The starting design is a 67-residue minibinder with four helices, set against a diguanylate cyclase (GGDEF) domain-containing protein from Paraburkholderia.

Target sequence: MLLEERVTQATHLAAHDELTGLPNRRLYAERFDQAVARASRDGSGFGFLVIDLNRFKLVNDTLGHQAGDNVLKAVSERFRSVLRGIDTLARTGGDEFTVILDGVSNLPDAEAVGDALRKSLDAPIMLADGPYHASASIGASVYPDDGLTQIQLHAVADERMYTGKEQYRIVSARYGQAIDHSSRA

Starting design: MTIFEFLLEKRGLYTEKQQKELYEMVQDEEYKKEFLEYVKKVEKEEGDITDTDILNLAFFFLKLRNQ

All structures and outcomes here are computed rather than measured, with each change in binding reflecting how a structure prediction model rates that variant's interface.

Helix 4 makes most of the contact. Its F59, F60, K63 and L64 lie across the target's helical L58, V59, T62 and L63 and its loop from D129 to H133. Binder N56 hydrogen bonds to that loop's backbone, while D53 and K63 form salt bridges with target R55 and D129, respectively. The binder's N-terminal end, helix 3 and the following loop reach the target's stretch from Q167 to I179.

## Trial 1: L55->Q, N56->L, F59->N

Against the target, L55->Q, N56->L and F59->N make for a far worse predicted binder. The original residues cover the target loop from D129 to H133, with N56 bonding to the H133 backbone. Leucine's side chain cannot make that bond, but the variant has no reliable placement, and no single mutation can be blamed.

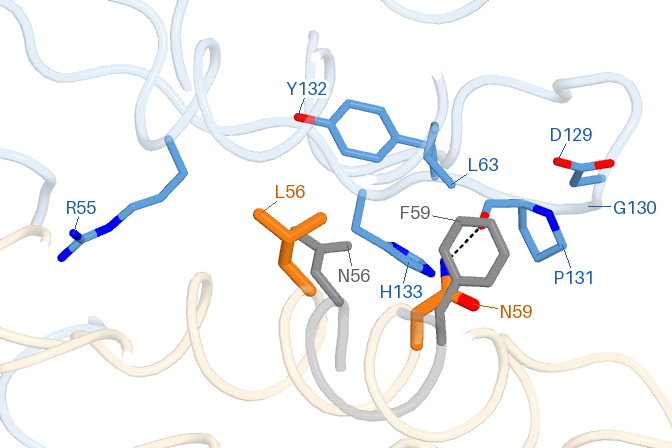
F59->N and N56->L beside target L63 and D129 to H133, with old side chains gray, new ones orange and target residues blue. In every panel, a dashed line is a polar contact in that particular model; the text counts only contacts that most of the models share.

## Trial 2: D53->S

The short version for D53->S: likely worse binding. In helix 4, D53 rests against target R55 and forms a salt bridge with it. The short, neutral serine hardly reaches the arginine, the binder shifts, and its L13 leaves target H133. Losing the charge pair is the probable cause.

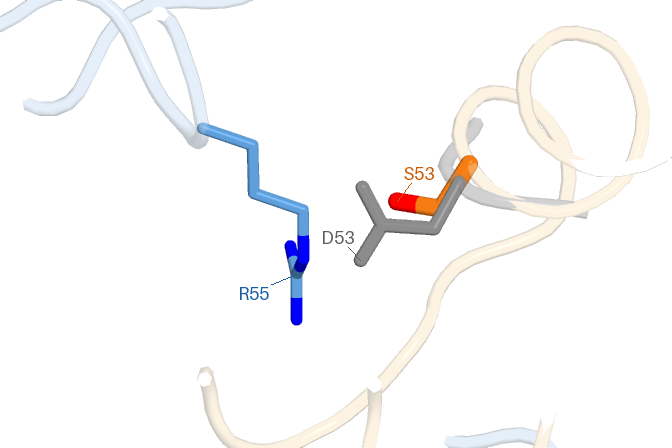
D53->S beside target R55.

## Trial 3: L57->A

Benchmarked against the running best, the L57->A variant ranks lower for predicted binding. This helix 4 leucine only grazes target L58, and alanine makes no lasting contact. So small a contact explains little, though leucine may also support the binder's own fold.

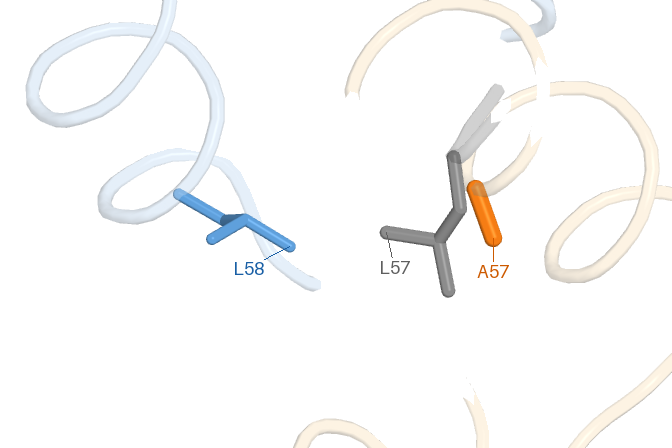
L57->A beside target L58.

## Trial 4: F59->V

Should the binder carry F59->V, its affinity is predicted to rise. In helix 4, phenylalanine lies against target L63, D129, G130 and P131, whereas valine keeps only D129. Binder Y14 gains target P131 as L13 loses target H133. The contacts do not clearly explain the gain. F59->V is carried forward.

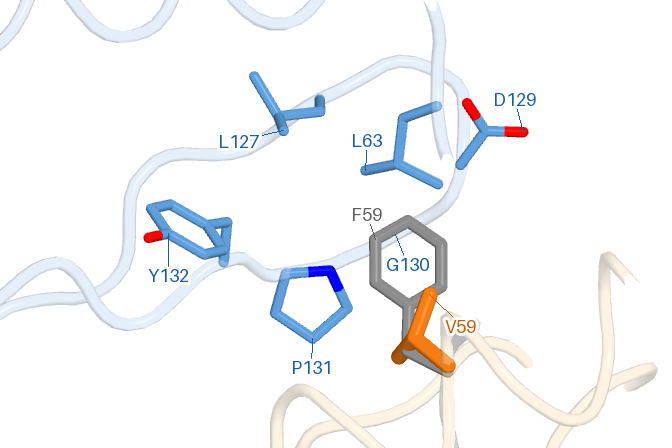
F59->V with target L63, L127 and D129 to Y132.

## Trial 5: N56->S

The N56->S variant is expected to lose a great deal of affinity. Serine preserves this helix 4 position's contact with target Y132 and its hydrogen bond to the H133 backbone, but no longer packs against H133. A new backbone bond from binder G47 to target R55 does not compensate. Asparagine's shape apparently matters beyond its hydrogen bond.

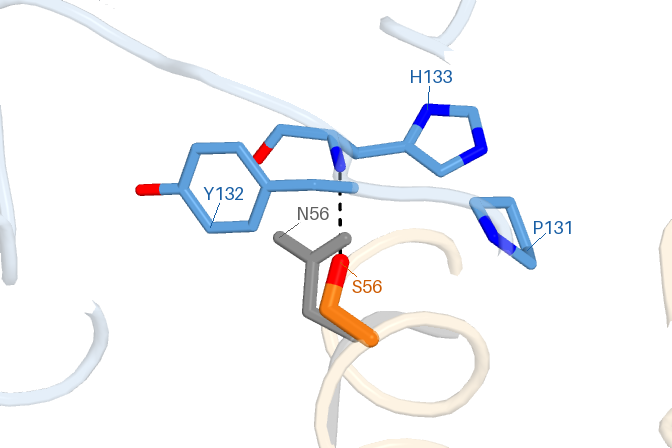
N56->S beside target P131, Y132 and H133.

## Trial 6: Y14->F, I49->N, D51->E

Per the model, binding after Y14->F, I49->N and D51->E moves upward. In the loop before helix 4, position 49 trades packing against target V171 for a hydrogen bond to R55. Binder position 14 releases target P131, and position 51 loosens on I170.

The binder resettles, its G47 backbone bonding to target R55 and D48 meeting R169. Binder E46 swaps its backbone bond to R55 for packing, and binder V59 eases off target D129. Added polar contact around R55 may explain the gain, though no mutation is isolated. All three are carried forward.

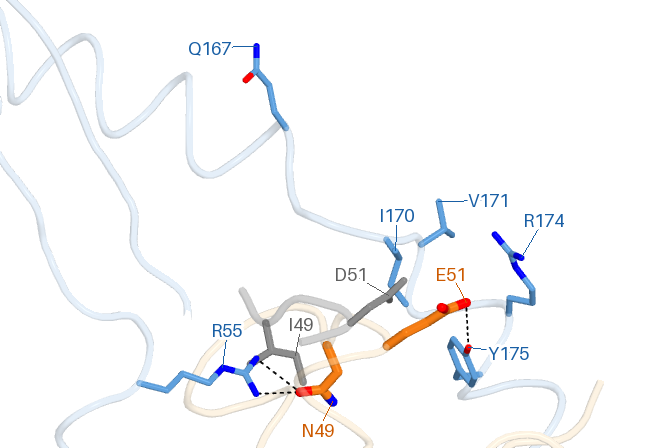
D51->E and I49->N among target R55, Q167, I170, V171 and Y175.

## Trial 7: Q27->K

Q27->K makes for an essentially unchanged binder in the prediction. Neither residue at this helix 2 position holds a contact with the target, so the added charge has no evident partner there. The running best keeps Q27.

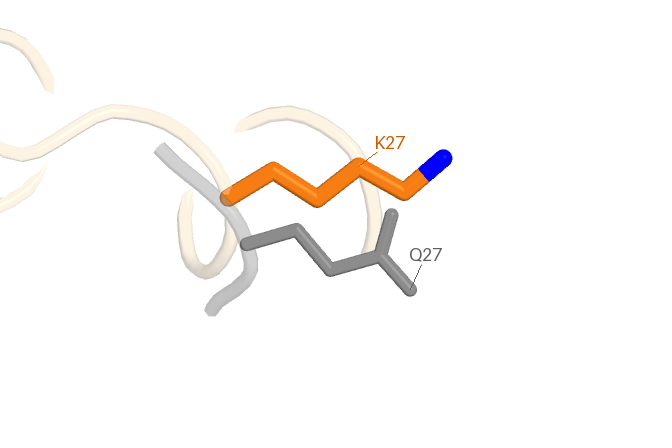
Q27->K, with no target residue near enough to be drawn.

## Trial 8: F4->T, F14->W, N56->I

In short, F4->T, F14->W and N56->I likely mean far worse binding. The model cannot place the variant with confidence. Of the replaced residues, only N56 steadily touches the target, at Y132 and H133. Nonpolar isoleucine there is the natural suspect, although the other mutations could disturb the fold.

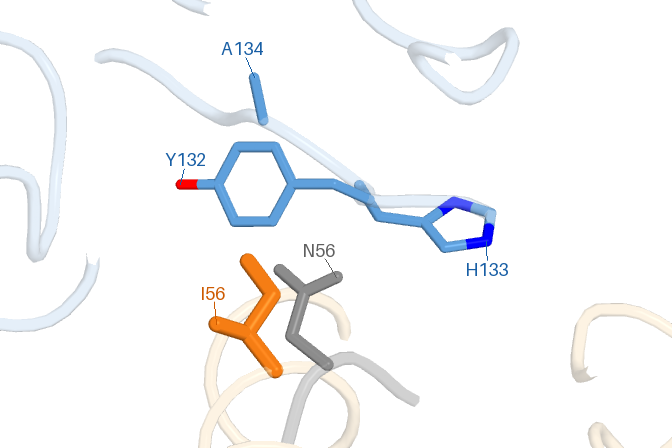
N56->I beside target Y132, H133 and A134.

## Trial 9: D53->E

Set against the running best, D53->E ranks about equally for predicted binding and is not kept. Glutamate retains both the packing and the salt bridge with target R55. Together with the serine result, this suggests that negative charge matters more here than exact length.

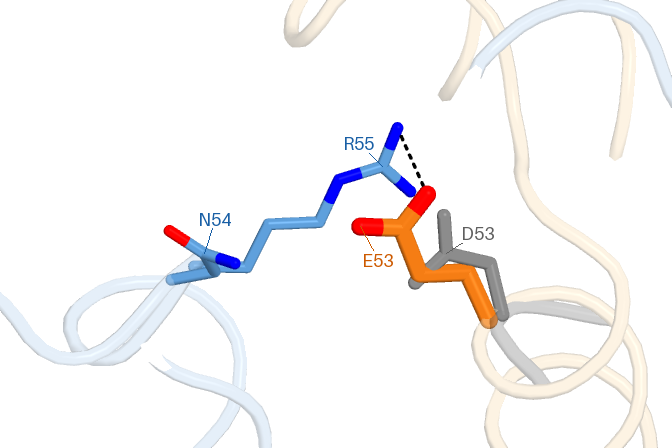
D53->E beside target N54 and R55.

## Trial 10: R11->A, E46->Q, V59->M

With R11->A, E46->Q and V59->M, the binder's modelled affinity rises. Where valine skims target D129 and P131, methionine lies along D129, G130, P131 and Y132, its flexible chain plausibly following the loop's contour. Binder position 11 stays off the interface, Q46 loosens on target R55, and I3 leaves target Y175. Methionine makes the most visible change but cannot take sole credit. All three are carried forward.

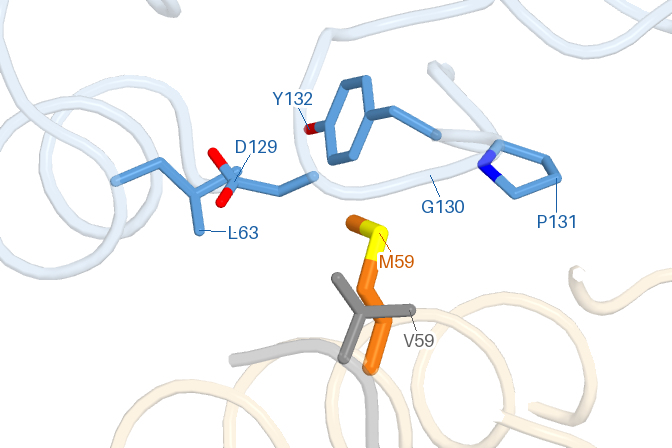
V59->M with target L63 and D129 to Y132.

## Trial 11: N49->L, L57->I, K63->R

The variant with N49->L, L57->I and K63->R is predicted to lose much of its affinity. Binder N49 bonds to target R55 and, backbone to backbone, to I170; leucine makes neither bond. In helix 4, I57 remains marginal and R63 keeps the salt bridge to target D129. The pose shifts, breaking the bonds from binder G47 to target R55 and from Q18 to D129. The contacts point toward position 49 without proving it responsible.

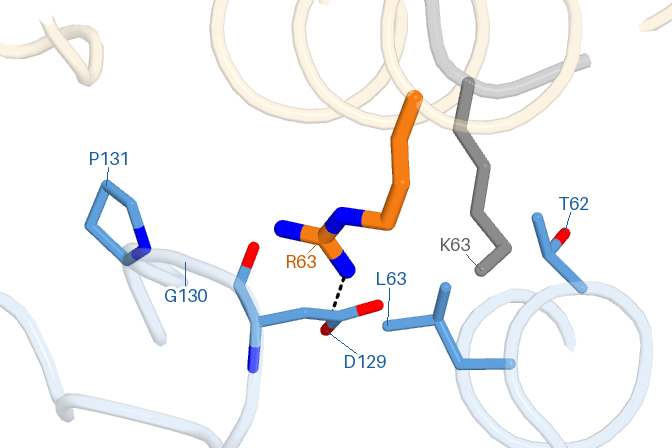
K63->R beside target T62, L63 and D129 to P131.

## Trial 12: G12->I, N49->I, M59->V

After G12->I, N49->I and M59->V, computed binding moves sharply downward. Binder I49 finds target V171, but positions 49 and 47 both lose their bonds to target R55. Valine at 59 only brushes the target loop, and position 12 stays out of contact. Again a hydrophobic residue at 49 accompanies a large loss, perhaps because it leaves the arginine short of polar partners.

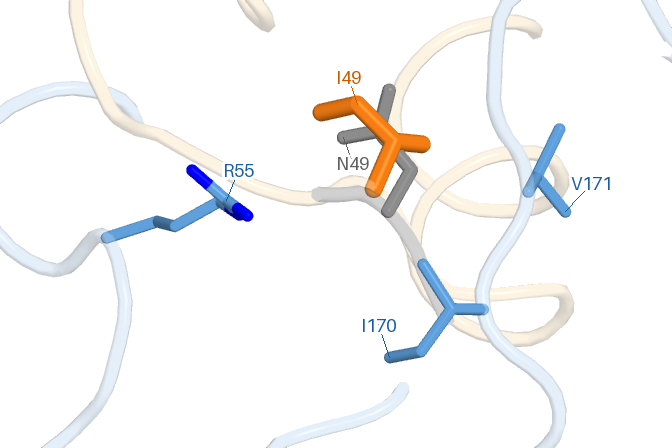
N49->I with target R55, I170 and V171.

## Trial 13: K40->Q, Q46->E, F60->G

Together, K40->Q, Q46->E and F60->G make for a far worse predicted binder. In helix 4, F60 sits among target L58, V59, T62, L63 and Y132. Glycine leaves this largely hydrophobic patch uncovered and may also weaken the helix. That seems the likeliest cause, since in helix 3, Q40 gains contact with target A173 and position 46 still just grazes R55.

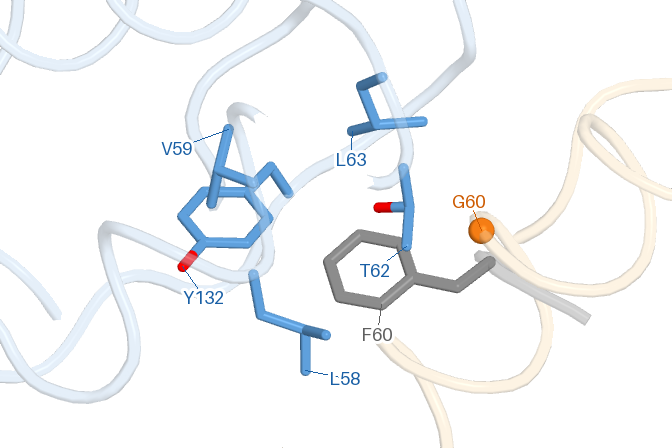
F60->G among target L58, V59, T62, L63 and Y132.

## Trial 14: Q18->N, K40->E, M59->V

The short version for Q18->N, K40->E and M59->V: likely no real change. In helix 2, N18 preserves the hydrogen bond to the target's D129 backbone, while binder E40 scarcely meets target A173. Valine at 59 holds D129 alone, and binder I3 and N49 gain contacts with target V171. Methionine's broader coverage thus seems dispensable in this combination. The running best stands.

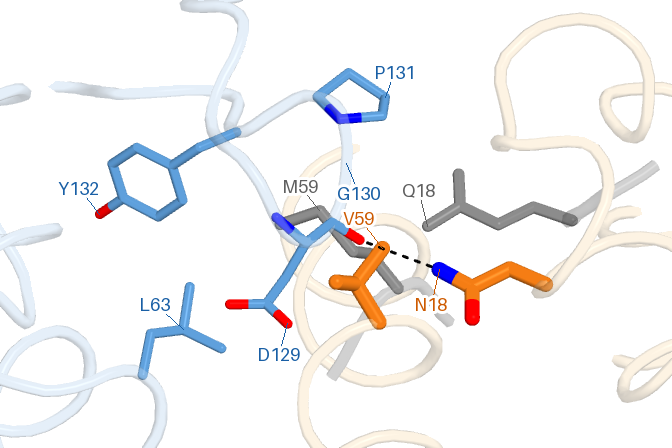
M59->V and Q18->N with target L63 and D129 to Y132.

## Trial 15: A11->F, T52->I, M59->V

Compared with the running best, the variant with A11->F, T52->I and M59->V ranks far lower for predicted binding. Binder F11 makes no lasting contact, position 52 moves its light touch from target H133 to R169 and V171, and valine rests on D129 and P131. The binder shifts, and its G47, D48 and N49 all lose hydrogen bonds to target R55. Since trial 14 tolerates valine, the mutations at 11 and 52 are the stronger suspects.

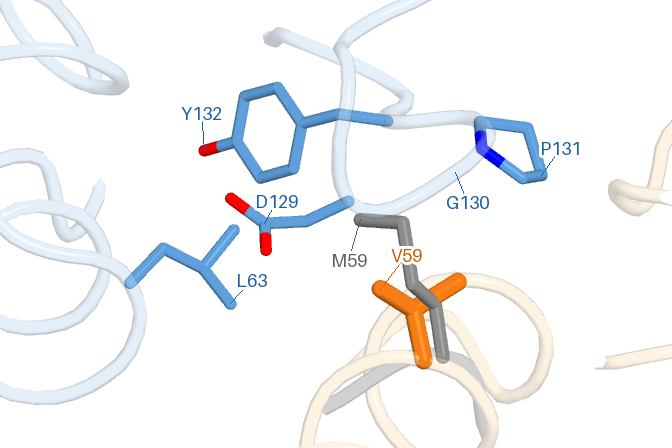
M59->V beside target L63 and D129 to Y132.

## Trial 16: L36->W, K40->E, F60->N

Should the binder carry L36->W, K40->E and F60->N, its affinity is expected to fall steeply. No dependable pose emerges. In the running best, L36 in helix 3 rests on target A173 and Y175, where tryptophan may be too bulky. Polar asparagine also seems a poor match for the hydrophobic patch under binder F60. These effects cannot be separated.

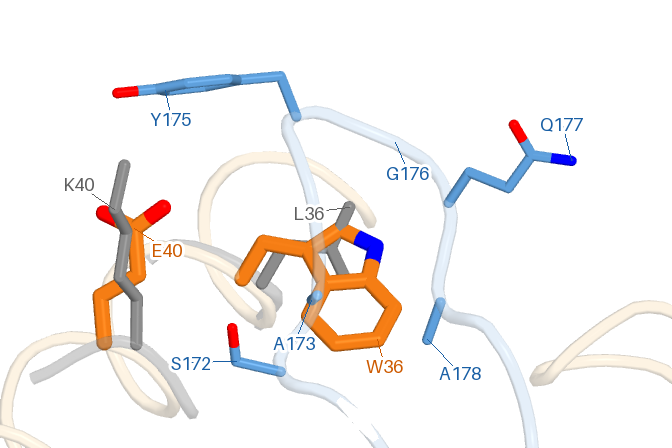
L36->W and K40->E near target S172 to A178, with the variant laid onto the earlier design's pose.

## Trial 17: K40->E

The K40->E variant is predicted to keep roughly the affinity of the running best and is not adopted. Lysine here has no stable target contact, and glutamate only brushes target A173. As the charge reversal alone is tolerated, the loss in trial 16 probably comes from L36->W, F60->N or both.

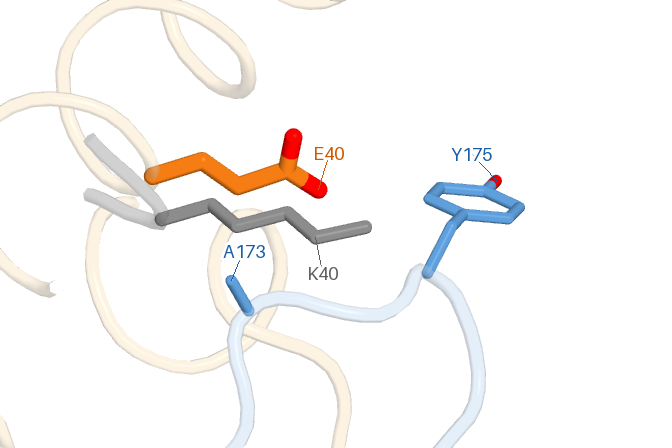
K40->E beside target A173 and Y175.

## Trial 18: Q46->E, N49->V, M59->L

Per the model, binding after Q46->E, N49->V and M59->L moves far downward. Binder E46 gains a salt bridge with target R55, but V49 loses the hydrogen bond to that arginine, and its backbone bond moves from target I170 to V171. Leucine at 59 covers only target G130 and Y132. The loss fits the other hydrophobic replacements of N49, though leucine may contribute.

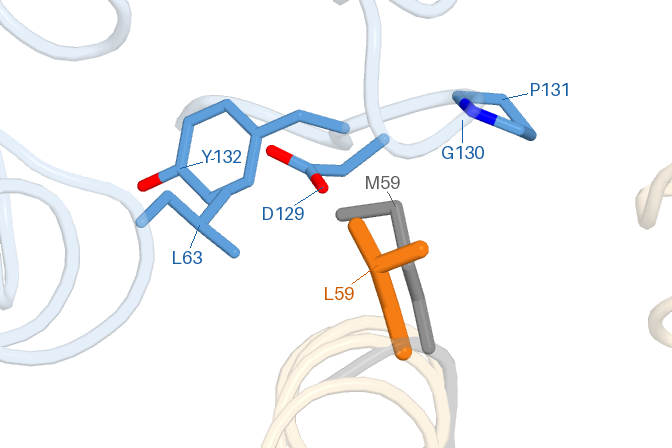
M59->L beside target L63 and D129 to Y132.

## The resulting design

The overall best is the design from trial 10, which ranks far above the start for predicted binding. It carries R11->A, Y14->F, E46->Q, I49->N, D51->E and F59->M, and its interface is modelled with confidence.

Final design: MTIFEFLLEKAGLFTEKQQKELYEMVQDEEYKKEFLEYVKKVEKEQGDNTETDILNLAMFFLKLRNQ

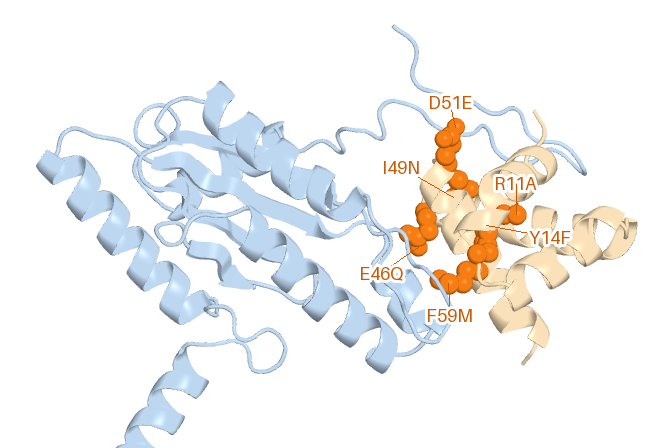
The whole final complex, with the target pale blue, the binder pale orange and side chains that differ from the start as orange spheres.

The predictions favor a helix spanning the target's hydrophobic patch and its D129 to H133 loop, with polar groups gathered around target R55. Single mutations support asparagine at binder position 56 against target Y132 and H133, an acid of either length at 53 for R55, and leucine over alanine at 57. Combined mutations suggest a large hydrophobic residue such as phenylalanine at binder position 60, and asparagine at 49, which joins the G47 and D48 backbones in bonding to target R55.

At binder position 59, valine is favored over phenylalanine, and methionine covers the target loop more fully than valine. Binder Q18 and K63 give target D129 a hydrogen bond and a positive charge, though neither is tested alone. Binder positions 27 and 40 tolerate the charge changes tried. The predictions disfavor removing the charge at 53, serine or hydrophobic residues at 56, hydrophobic residues at 49, and small or polar residues at 60.